# Side-chain replacements in a minibinder against an Actinocorallia cupin

The surface covered by the binder was a patch of strands and neighbouring loops on a cupin domain-containing protein from Actinocorallia. It was rich in acidic side chains, with an exposed isoleucine, some basic residues and several loop glycines. The binder, an 89-residue minibinder with three helices, lay across it with helices 1 and 2.

Target sequence: MSFVVHVADAVLEASGDGTAAAVLHEAGGVERGIWEIEPGTATDIEADEIFVVIEGRATIVIEDGPTLEVGPGDVCVFDKGARTTWHVHERLRKVYQITGSGG

Starting binder sequence: DVEVRNREDFDRLYERYDEPIDRARERLAAEPDPNSPEARETARLLREIRFTFRQMYRIADEDPEDPENQRRLRELQRRLMELLRELLQ

Backbone model:
């Protein structure tokens, strides 16, 4: 099915932990969607992922890796298994693609 | 399987299942019909496994000493092992 979504206007489902998401497309073990996180600090273990930041700003500290500064228009790539700490400065909304495997 | 009580235990469990999960994802990616009931079920299991690992990691990394968090880890691990059994059958 073909469609268009304006990212800033998309309605996301809240997870209760300060994040929200909408899965736009899933096929062949690849998930594509929109994700949002409120200001604050959160830790995560990342999937094999690429995303573009549409709104907001964050500092992402990768354990045993670089510290990334991301804002609107930036593309970020995670290798599967990256252990991250997100310091979210402004509510951040991204468009992402993840694969279910890393390897 | 070893009970996950802390970050180190989590890392060992995560590494143990990394390759089997990757092979399952590769089989799904190779499916000629991604909308078949079998492909949809595999995709669901992979998604739930990823989510469960993420929740376990957050607890194991942030405050593993809290008794309530230890109870939550045991519950999540039971769920994870059920999902893995289904995926890897």
């Amino acid at each position: 099915m073909s469609f268009v979504v304006h990212v800033a206007d998309a309605v996301l489902e809240a997870s209760g932990d300060g994040t929200a998401a909408a899965v736009l497309h899933e096929a062949g073990g690849v998930e594509r969607g929109i994700w949002e996180i409120e200001p604050g600090t959160a830790t995560d273990i990342e999937a094999d992922e690429i995303f573009v930041v549409i709104e907001g700003r964050a500092t992402i500290v990768i354990e045993d890796g670089p510290t990334l500064e991301v804002g609107p228009g930036d593309v970020c790539v995670f290798d599967k298994g990256a252990r991250t700490t997100w310091h979210v400065h402004e509510r951040l909304r991204k468009v992402y693609q993840i694969t279910g495997s890393g390897g | 399987d070893v009970e996950v009580r802390n970050r180190e235990d989590f890392d060992r469990l995560y590494e143990r299942y990394d390759e089997p999960i990757d092979r399952a994802r590769e089989r799904l990616a190779a499916e000629p019909d991604p909308n078949s009931p079998e492909a949809r079920e595999t995709a669901r299991l992979l998604r739930e496994i990823r989510f469960t690992f993420r929740q376990m990691y957050r607890i194991a990394d942030e405050d593993p000493e809290d008794p309530e968090n230890q109870r939550r880890l045991r519950e999540l691990q039971r769920r994870l092992m059920e999902l893995l059994r289904e995926l890897l059958q």

All structures and binding effects described here were computed, and none was measured. Each candidate carried one replacement in the binder and was compared with the current lead, the best design up to that point, which at first was the starting design.

## p.Arg54Leu

Benchmarked against the starting design, p.Arg54Leu ranked far lower for predicted binding. Arg54, on helix 2, had formed a salt bridge with target Asp44. With leucine, the complex could not be modelled reliably, so its contacts were unknown. Facing a carboxylate with an uncharged, greasy side chain was probably costly, and the replacement was dropped.

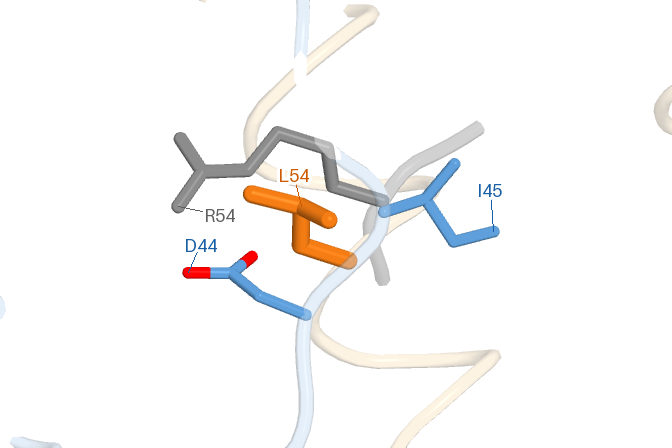
Close-up of p.Arg54Leu near target Asp44 and Ile45, with the old side chain in gray, the new one in orange and target residues in blue. Each close-up shows one of several predicted models, with close polar atoms joined by dashes; the text follows the consensus of the predictions, so the two can differ.

## p.Arg54Lys

In the model, p.Arg54Lys likely made a tighter binder than the current lead. Lysine kept the salt bridge with target Asp44, also rested against that residue, and added a hydrogen bond to the backbone of target Ile45. Its compact charged tip may have fitted where arginine's broad guanidinium group could not. This candidate became the current lead.

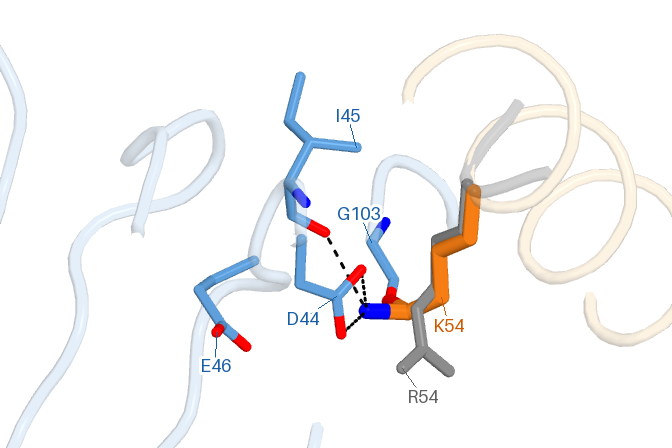
Close-up of p.Arg54Lys with target Asp44, Ile45 and Glu46.

## p.Tyr57Met

Under p.Tyr57Met, predicted binding was far worse. Tyr57, on helix 2, had lain against target Asp44, Ile45 and Arg83. Methionine touched all of these and target Thr43 too, although binder Glu62 lost its hydrogen bond to Thr43. The contacts alone did not explain so large a drop; a flexible chain may have been a poor substitute for a flat, rigid ring. Tyrosine stayed.

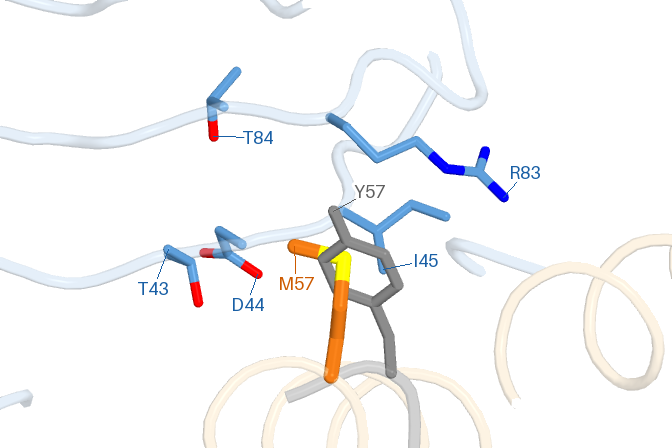
Close-up of p.Tyr57Met with target Thr43, Asp44, Ile45 and Arg83.

## p.Arg50Tyr

The p.Arg50Tyr candidate ranked below the current lead for predicted binding. Arg50, on helix 2, had paired with target Glu31 and leaned on target Ile98 and Gly102. Tyrosine lay instead against target Ala47, Ser101 and Gly102. Binder Arg47 took over the salt bridge with Glu31, but this apparently did not compensate, and Arg50 was retained.

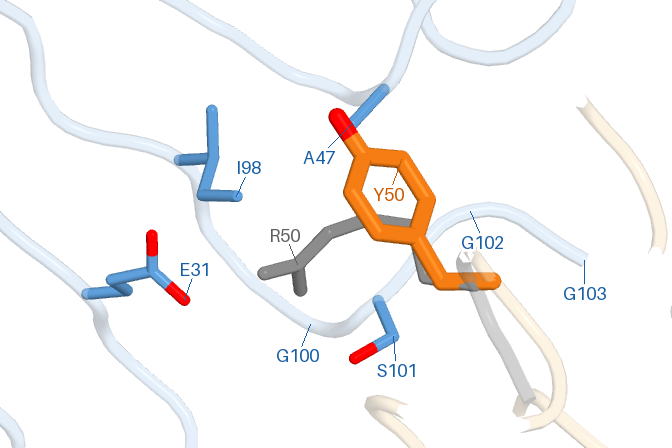
Close-up of p.Arg50Tyr with target Glu31, Ala47, Ile98, Ser101 and Gly102.

## p.Tyr14Arg

Relative to the current lead, p.Tyr14Arg was expected to make a looser binder. Tyr14, on helix 1, had covered target Ile45 and Gly81 and hydrogen-bonded to the backbone of target Gly102. Arginine kept only the Ile45 contact and brought a positive charge near target Arg83. Both repulsion and the loss of the ring may have contributed. The replacement was discarded.

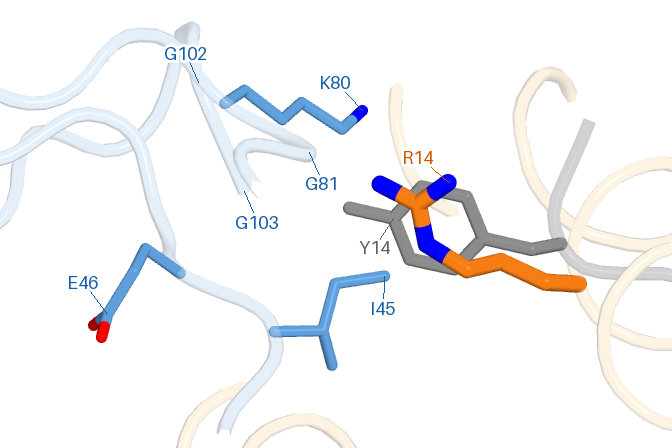
Close-up of p.Tyr14Arg with target Ile45, Gly81 and Gly102.

## p.Asp18Ser

Under p.Asp18Ser, computed binding was essentially unaffected. On helix 1, the salt bridge from Asp18 to target Lys80 became a hydrogen bond from serine, while binder Glu62 lost its bond to target Thr43. A neutral polar partner seemed adequate for this loop lysine, but the current lead was unchanged.

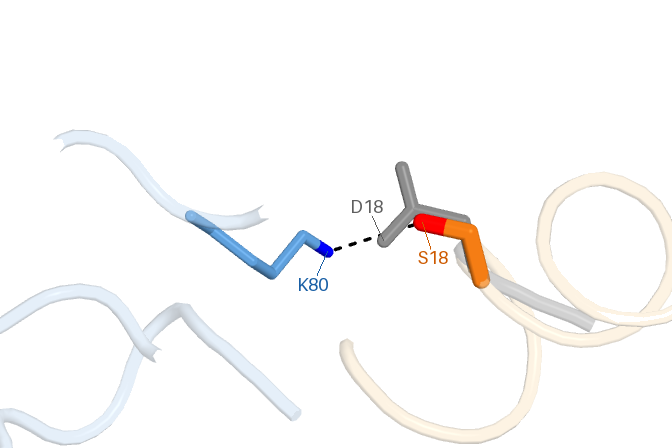
Close-up of p.Asp18Ser with target Lys80.

## p.Arg25Tyr

Set against the current lead, p.Arg25Tyr ranked higher for predicted binding. Arg25, on helix 1, had touched target Gly100, whereas tyrosine spread across target Gly29, Gly100 and Ser101. Glycines leave the backbone exposed, which may have suited a flat ring. Elsewhere, binder Arg58 gained a salt bridge with target Asp44 and a hydrogen bond to the backbone of target Thr43, while binder Glu62 lost its bond to Thr43. This candidate became the current lead.

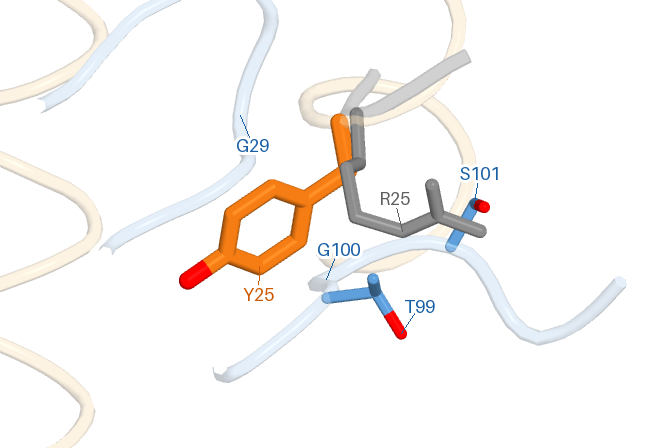
Close-up of p.Arg25Tyr with target Gly29, Gly100 and Ser101.

## p.Glu19Ala

By prediction, p.Glu19Ala left the binder neither tighter nor looser. Neither side chain at this helix 1 position made lasting contact with the target. Binder Arg58 lost its salt bridge with target Asp44, suggesting that this pairing mattered little. The replacement was not adopted.

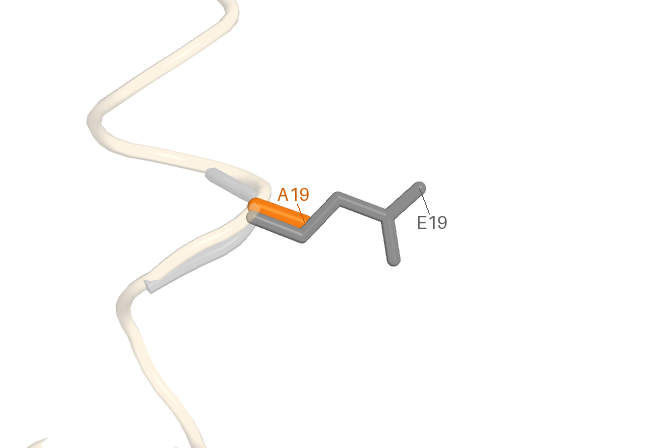
Close-up of p.Glu19Ala, with no target residue near enough to be drawn.

## p.Lys54Arg

Under p.Lys54Arg, which restored the starting residue, modelled binding was worse. In the current lead, Lys54 had bridged target Asp44 and Glu46 and hydrogen-bonded to the backbone of target Ile45. Arginine kept only the Asp44 salt bridge. Since both are positive, the difference probably lay in shape, and lysine stayed.

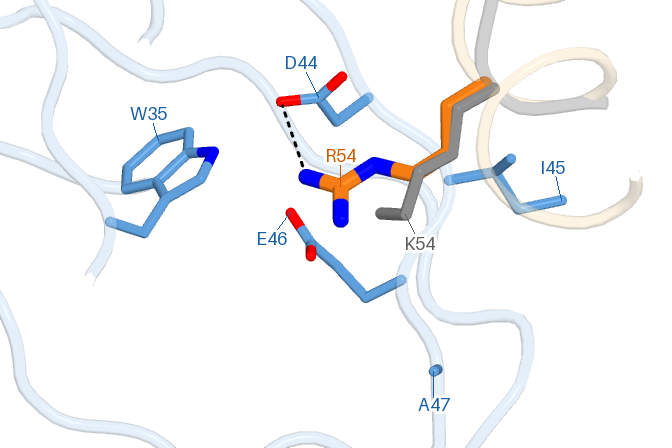
Close-up of p.Lys54Arg with target Asp44, Ile45 and Glu46.

## p.Asp61Asn

Compared with the current lead, p.Asp61Asn ranked higher for predicted binding. Asp61, on helix 2, had only grazed target Thr43, but asparagine hydrogen-bonded to it. Neighbouring binder Glu62 also settled against Thr43, bonding to its side chain and backbone. The amide offered a hydrogen-bond donor and removed a negative charge near an acidic surface, either of which could have helped. This candidate became the current lead.

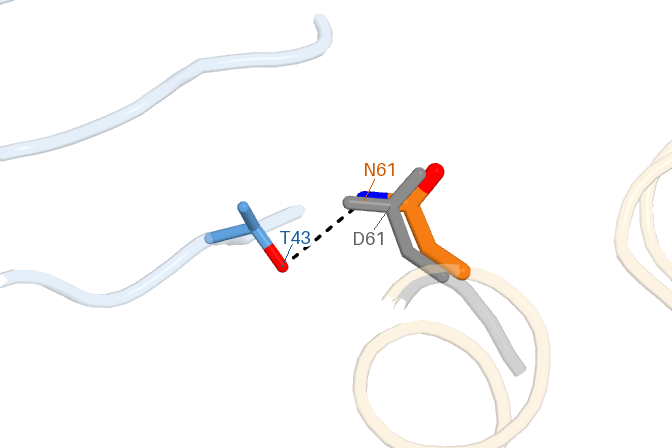
Close-up of p.Asp61Asn with target Thr43.

## p.Leu88Phe

The binder was likely neither tighter nor looser with p.Leu88Phe, according to the model. The position lay on helix 3, where neither leucine nor the larger ring engaged the target consistently. Leucine was kept.

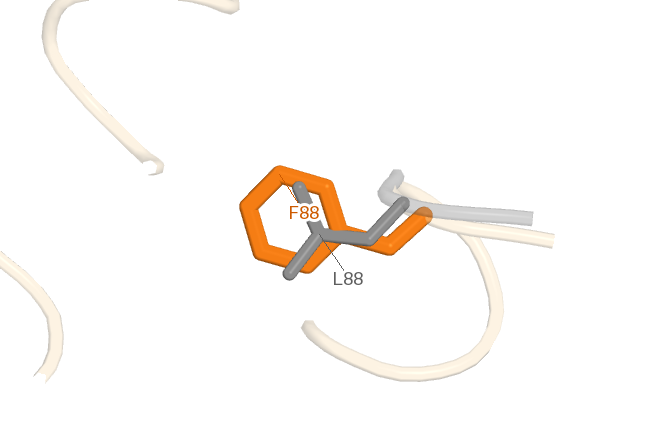
Close-up of p.Leu88Phe, with no target residue within drawing range.

## p.Asn35Asp

Under p.Asn35Asp, predicted binding stayed about the same. This loop residue had no persistent target contact in either form, so the added charge presumably had nothing to pair with or repel. The current lead stood.

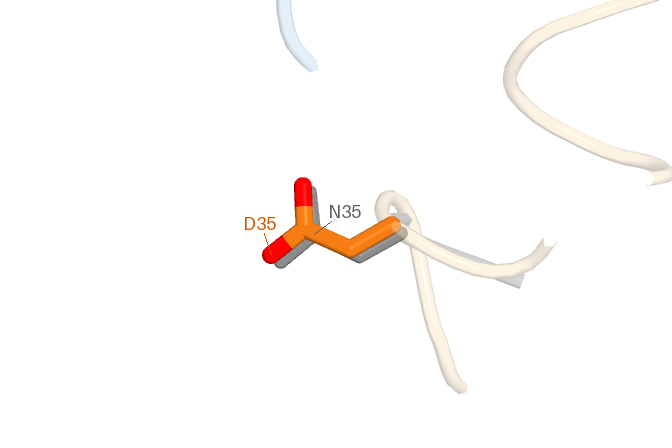
Close-up of p.Asn35Asp, with no target residue close enough to appear.

## p.Asn61Tyr

Benchmarked against the current lead, p.Asn61Tyr ranked lower for computed binding. Tyrosine rested on target Thr43 without the hydrogen bond that asparagine had made, and binder Tyr57 lost contact with Thr43. The position seemed to favor a small, neutral hydrogen-bonding group over bulk, so Asn61 remained.

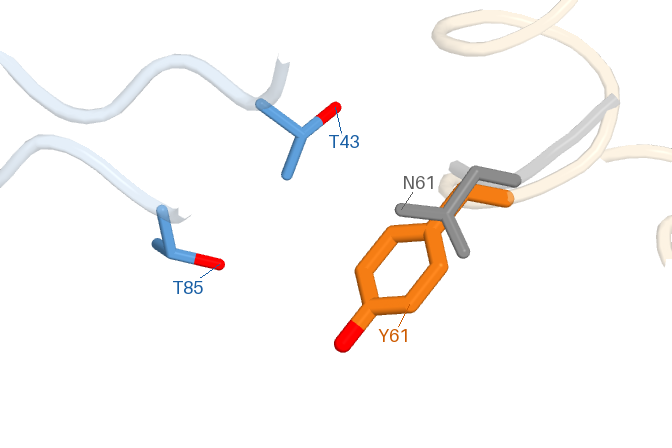
Close-up of p.Asn61Tyr with target Thr43 and Thr85.

## p.Lys54Arg alongside Asn61

Tried again with Asn61 now present, p.Lys54Arg was predicted to make a looser binder than the current lead. Arginine again held target Asp44 but gave up target Glu46 and the Ile45 backbone. The preference for lysine thus held in another background, and it was kept.

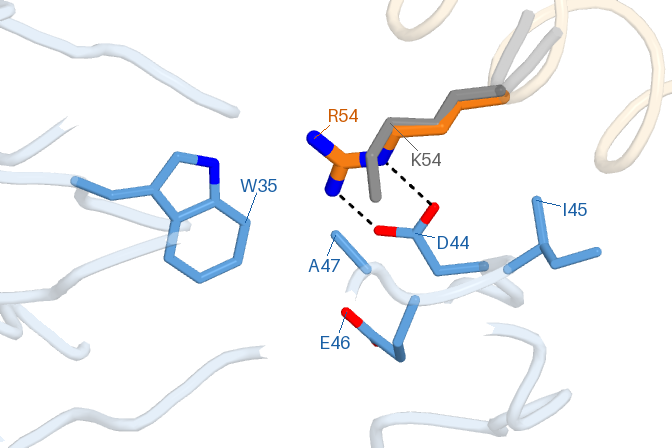
Close-up of p.Lys54Arg with target Asp44, Ile45 and Glu46.

## p.Arg7Tyr

Under p.Arg7Tyr, expected binding was worse. Arg7, on helix 1, had formed a salt bridge with target Glu63 and lain against target Arg83 despite their like charges. Tyrosine exchanged these contacts for a hydrogen bond to Arg83. The ring may have fitted awkwardly, though the contacts did not establish the cause. The replacement was dropped.

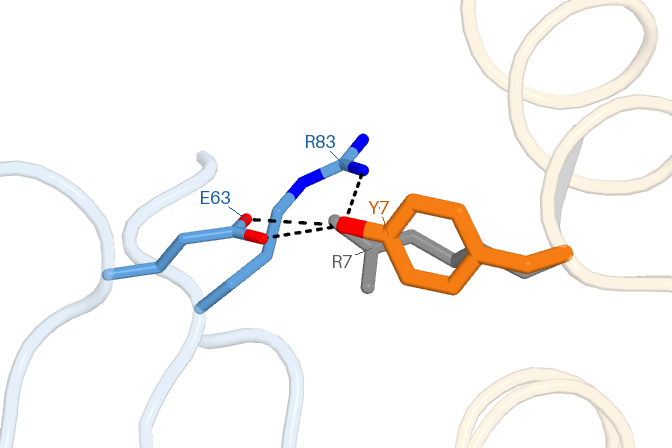
Close-up of p.Arg7Tyr with target Glu63 and Arg83.

## p.Arg47Glu

The p.Arg47Glu candidate ranked far below the current lead for predicted binding. Arg47, on helix 2, had rested against target Glu31, and glutamate put a negative charge beside that carboxylate. With target Glu26 also nearby, repulsion was the likely explanation, although arginine had held no salt bridge in this lead. Arg47 stayed.

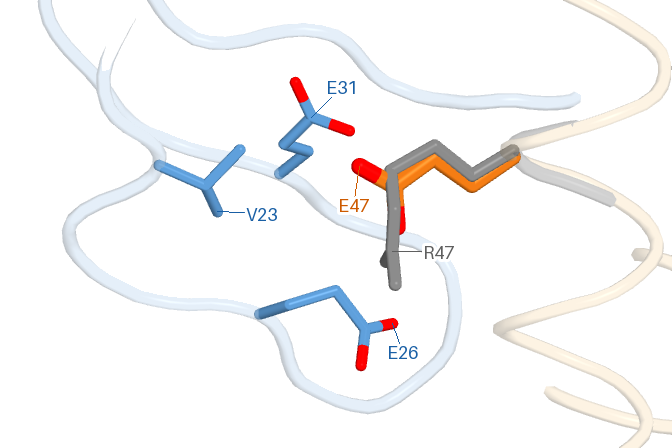
Close-up of p.Arg47Glu with target Glu26 and Glu31.

## p.Tyr57Leu

In the model, p.Tyr57Leu made a far looser binder than the current lead. Leucine kept contact with target Asp44 and Ile45 but no longer reached target Thr43 or Arg83. Binder Phe10 also lost contact with Ile45, and binder Glu62 lost its hydrogen bonds to Thr43. Together with the methionine result, this suggested that hydrophobicity alone could not stand in for tyrosine, which was retained.

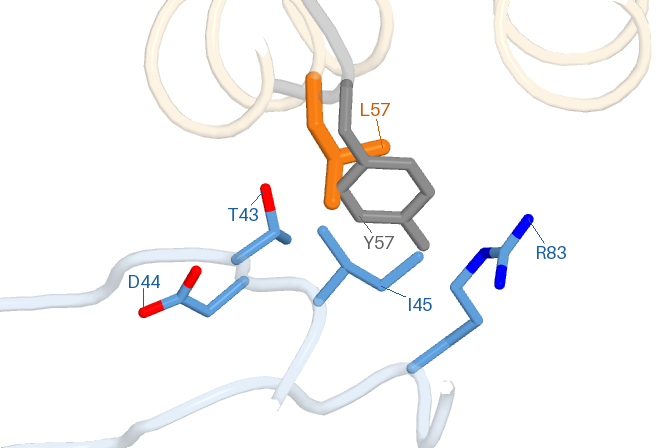
Close-up of p.Tyr57Leu with target Thr43, Asp44, Ile45 and Arg83.

## p.Ala43Tyr

Under p.Ala43Tyr, computed binding was about the same. Binder Ala43, on helix 2, had touched only target Glu26. Tyrosine also lay against target Ala27 and Gly29 and hydrogen-bonded to the backbone from Ala27 to Gly29. Binder Pro34 gained contact with Ala27, and binder Arg47 paired with Glu26. However, binder Leu28 lost contact with target Gly28 and Gly29, and binder Asn61 lost its bond to target Thr43. Gains and losses may have cancelled, and alanine was kept.

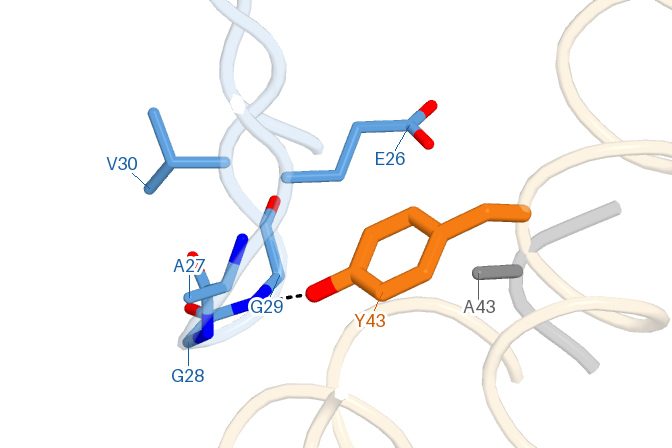
Close-up of p.Ala43Tyr with target Glu26, Ala27, Gly28 and Gly29.

## p.Arg7Leu

Set against the current lead, p.Arg7Leu ranked about equally for predicted binding. Leucine gave up the salt bridge with target Glu63 and only brushed target Arg83. Relief from repulsion with Arg83 may have offset the loss. Because leucine was tolerated, the missing bridge alone was unlikely to explain the drop with tyrosine. The current lead was unchanged.

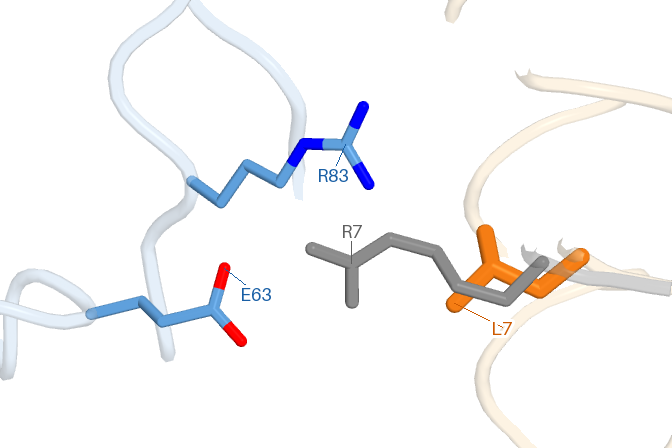
Close-up of p.Arg7Leu with target Glu63 and Arg83.

## The resulting design

The best design carried p.Arg25Tyr, p.Arg54Lys and p.Asp61Asn. It ranked far above the starting design for predicted binding, and its interface was modelled with confidence.

Final binder sequence: DVEVRNREDFDRLYERYDEPIDRAYERLAAEPDPNSPEARETARLLREIRFTFKQMYRIANEDPEDPENQRRLRELQRRLMELLRELLQ

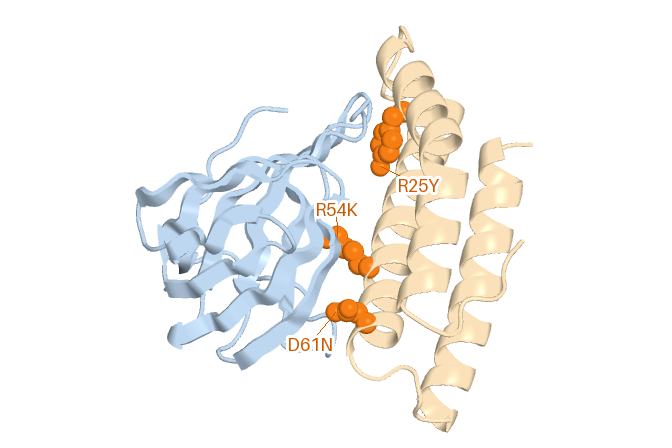
The whole final complex, with the target in pale blue, the binder in pale orange and the side chains that differ from the start as orange spheres.

## What this target wanted from a binder

The predictions favored positive side chains along helix 2, facing the target's acidic residues. Lysine was preferred at binder position 54, where it reached target Asp44, Glu46 and the Ile45 backbone, and arginine at positions 47 and 50, near target Glu31.

They also favored tyrosine at binder positions 57 and 14, around target Ile45, and at 25, over the glycine-rich loops. Position 61 did best with a small neutral amide that could bond to target Thr43. Binder Phe10, Asp11, Asp22, Leu28, Arg58 and Glu62 also contacted the target but were never varied.

The largest predicted penalties came from leucine at 54, methionine or leucine at 57, and glutamate at 47. Arginine at 14 or 54 and tyrosine at 7, 50 or 61 were also disfavored. Replacements away from the interface, at 19, 35 and 88, made little predicted difference, as did extra contacts at 43 that came with losses elsewhere.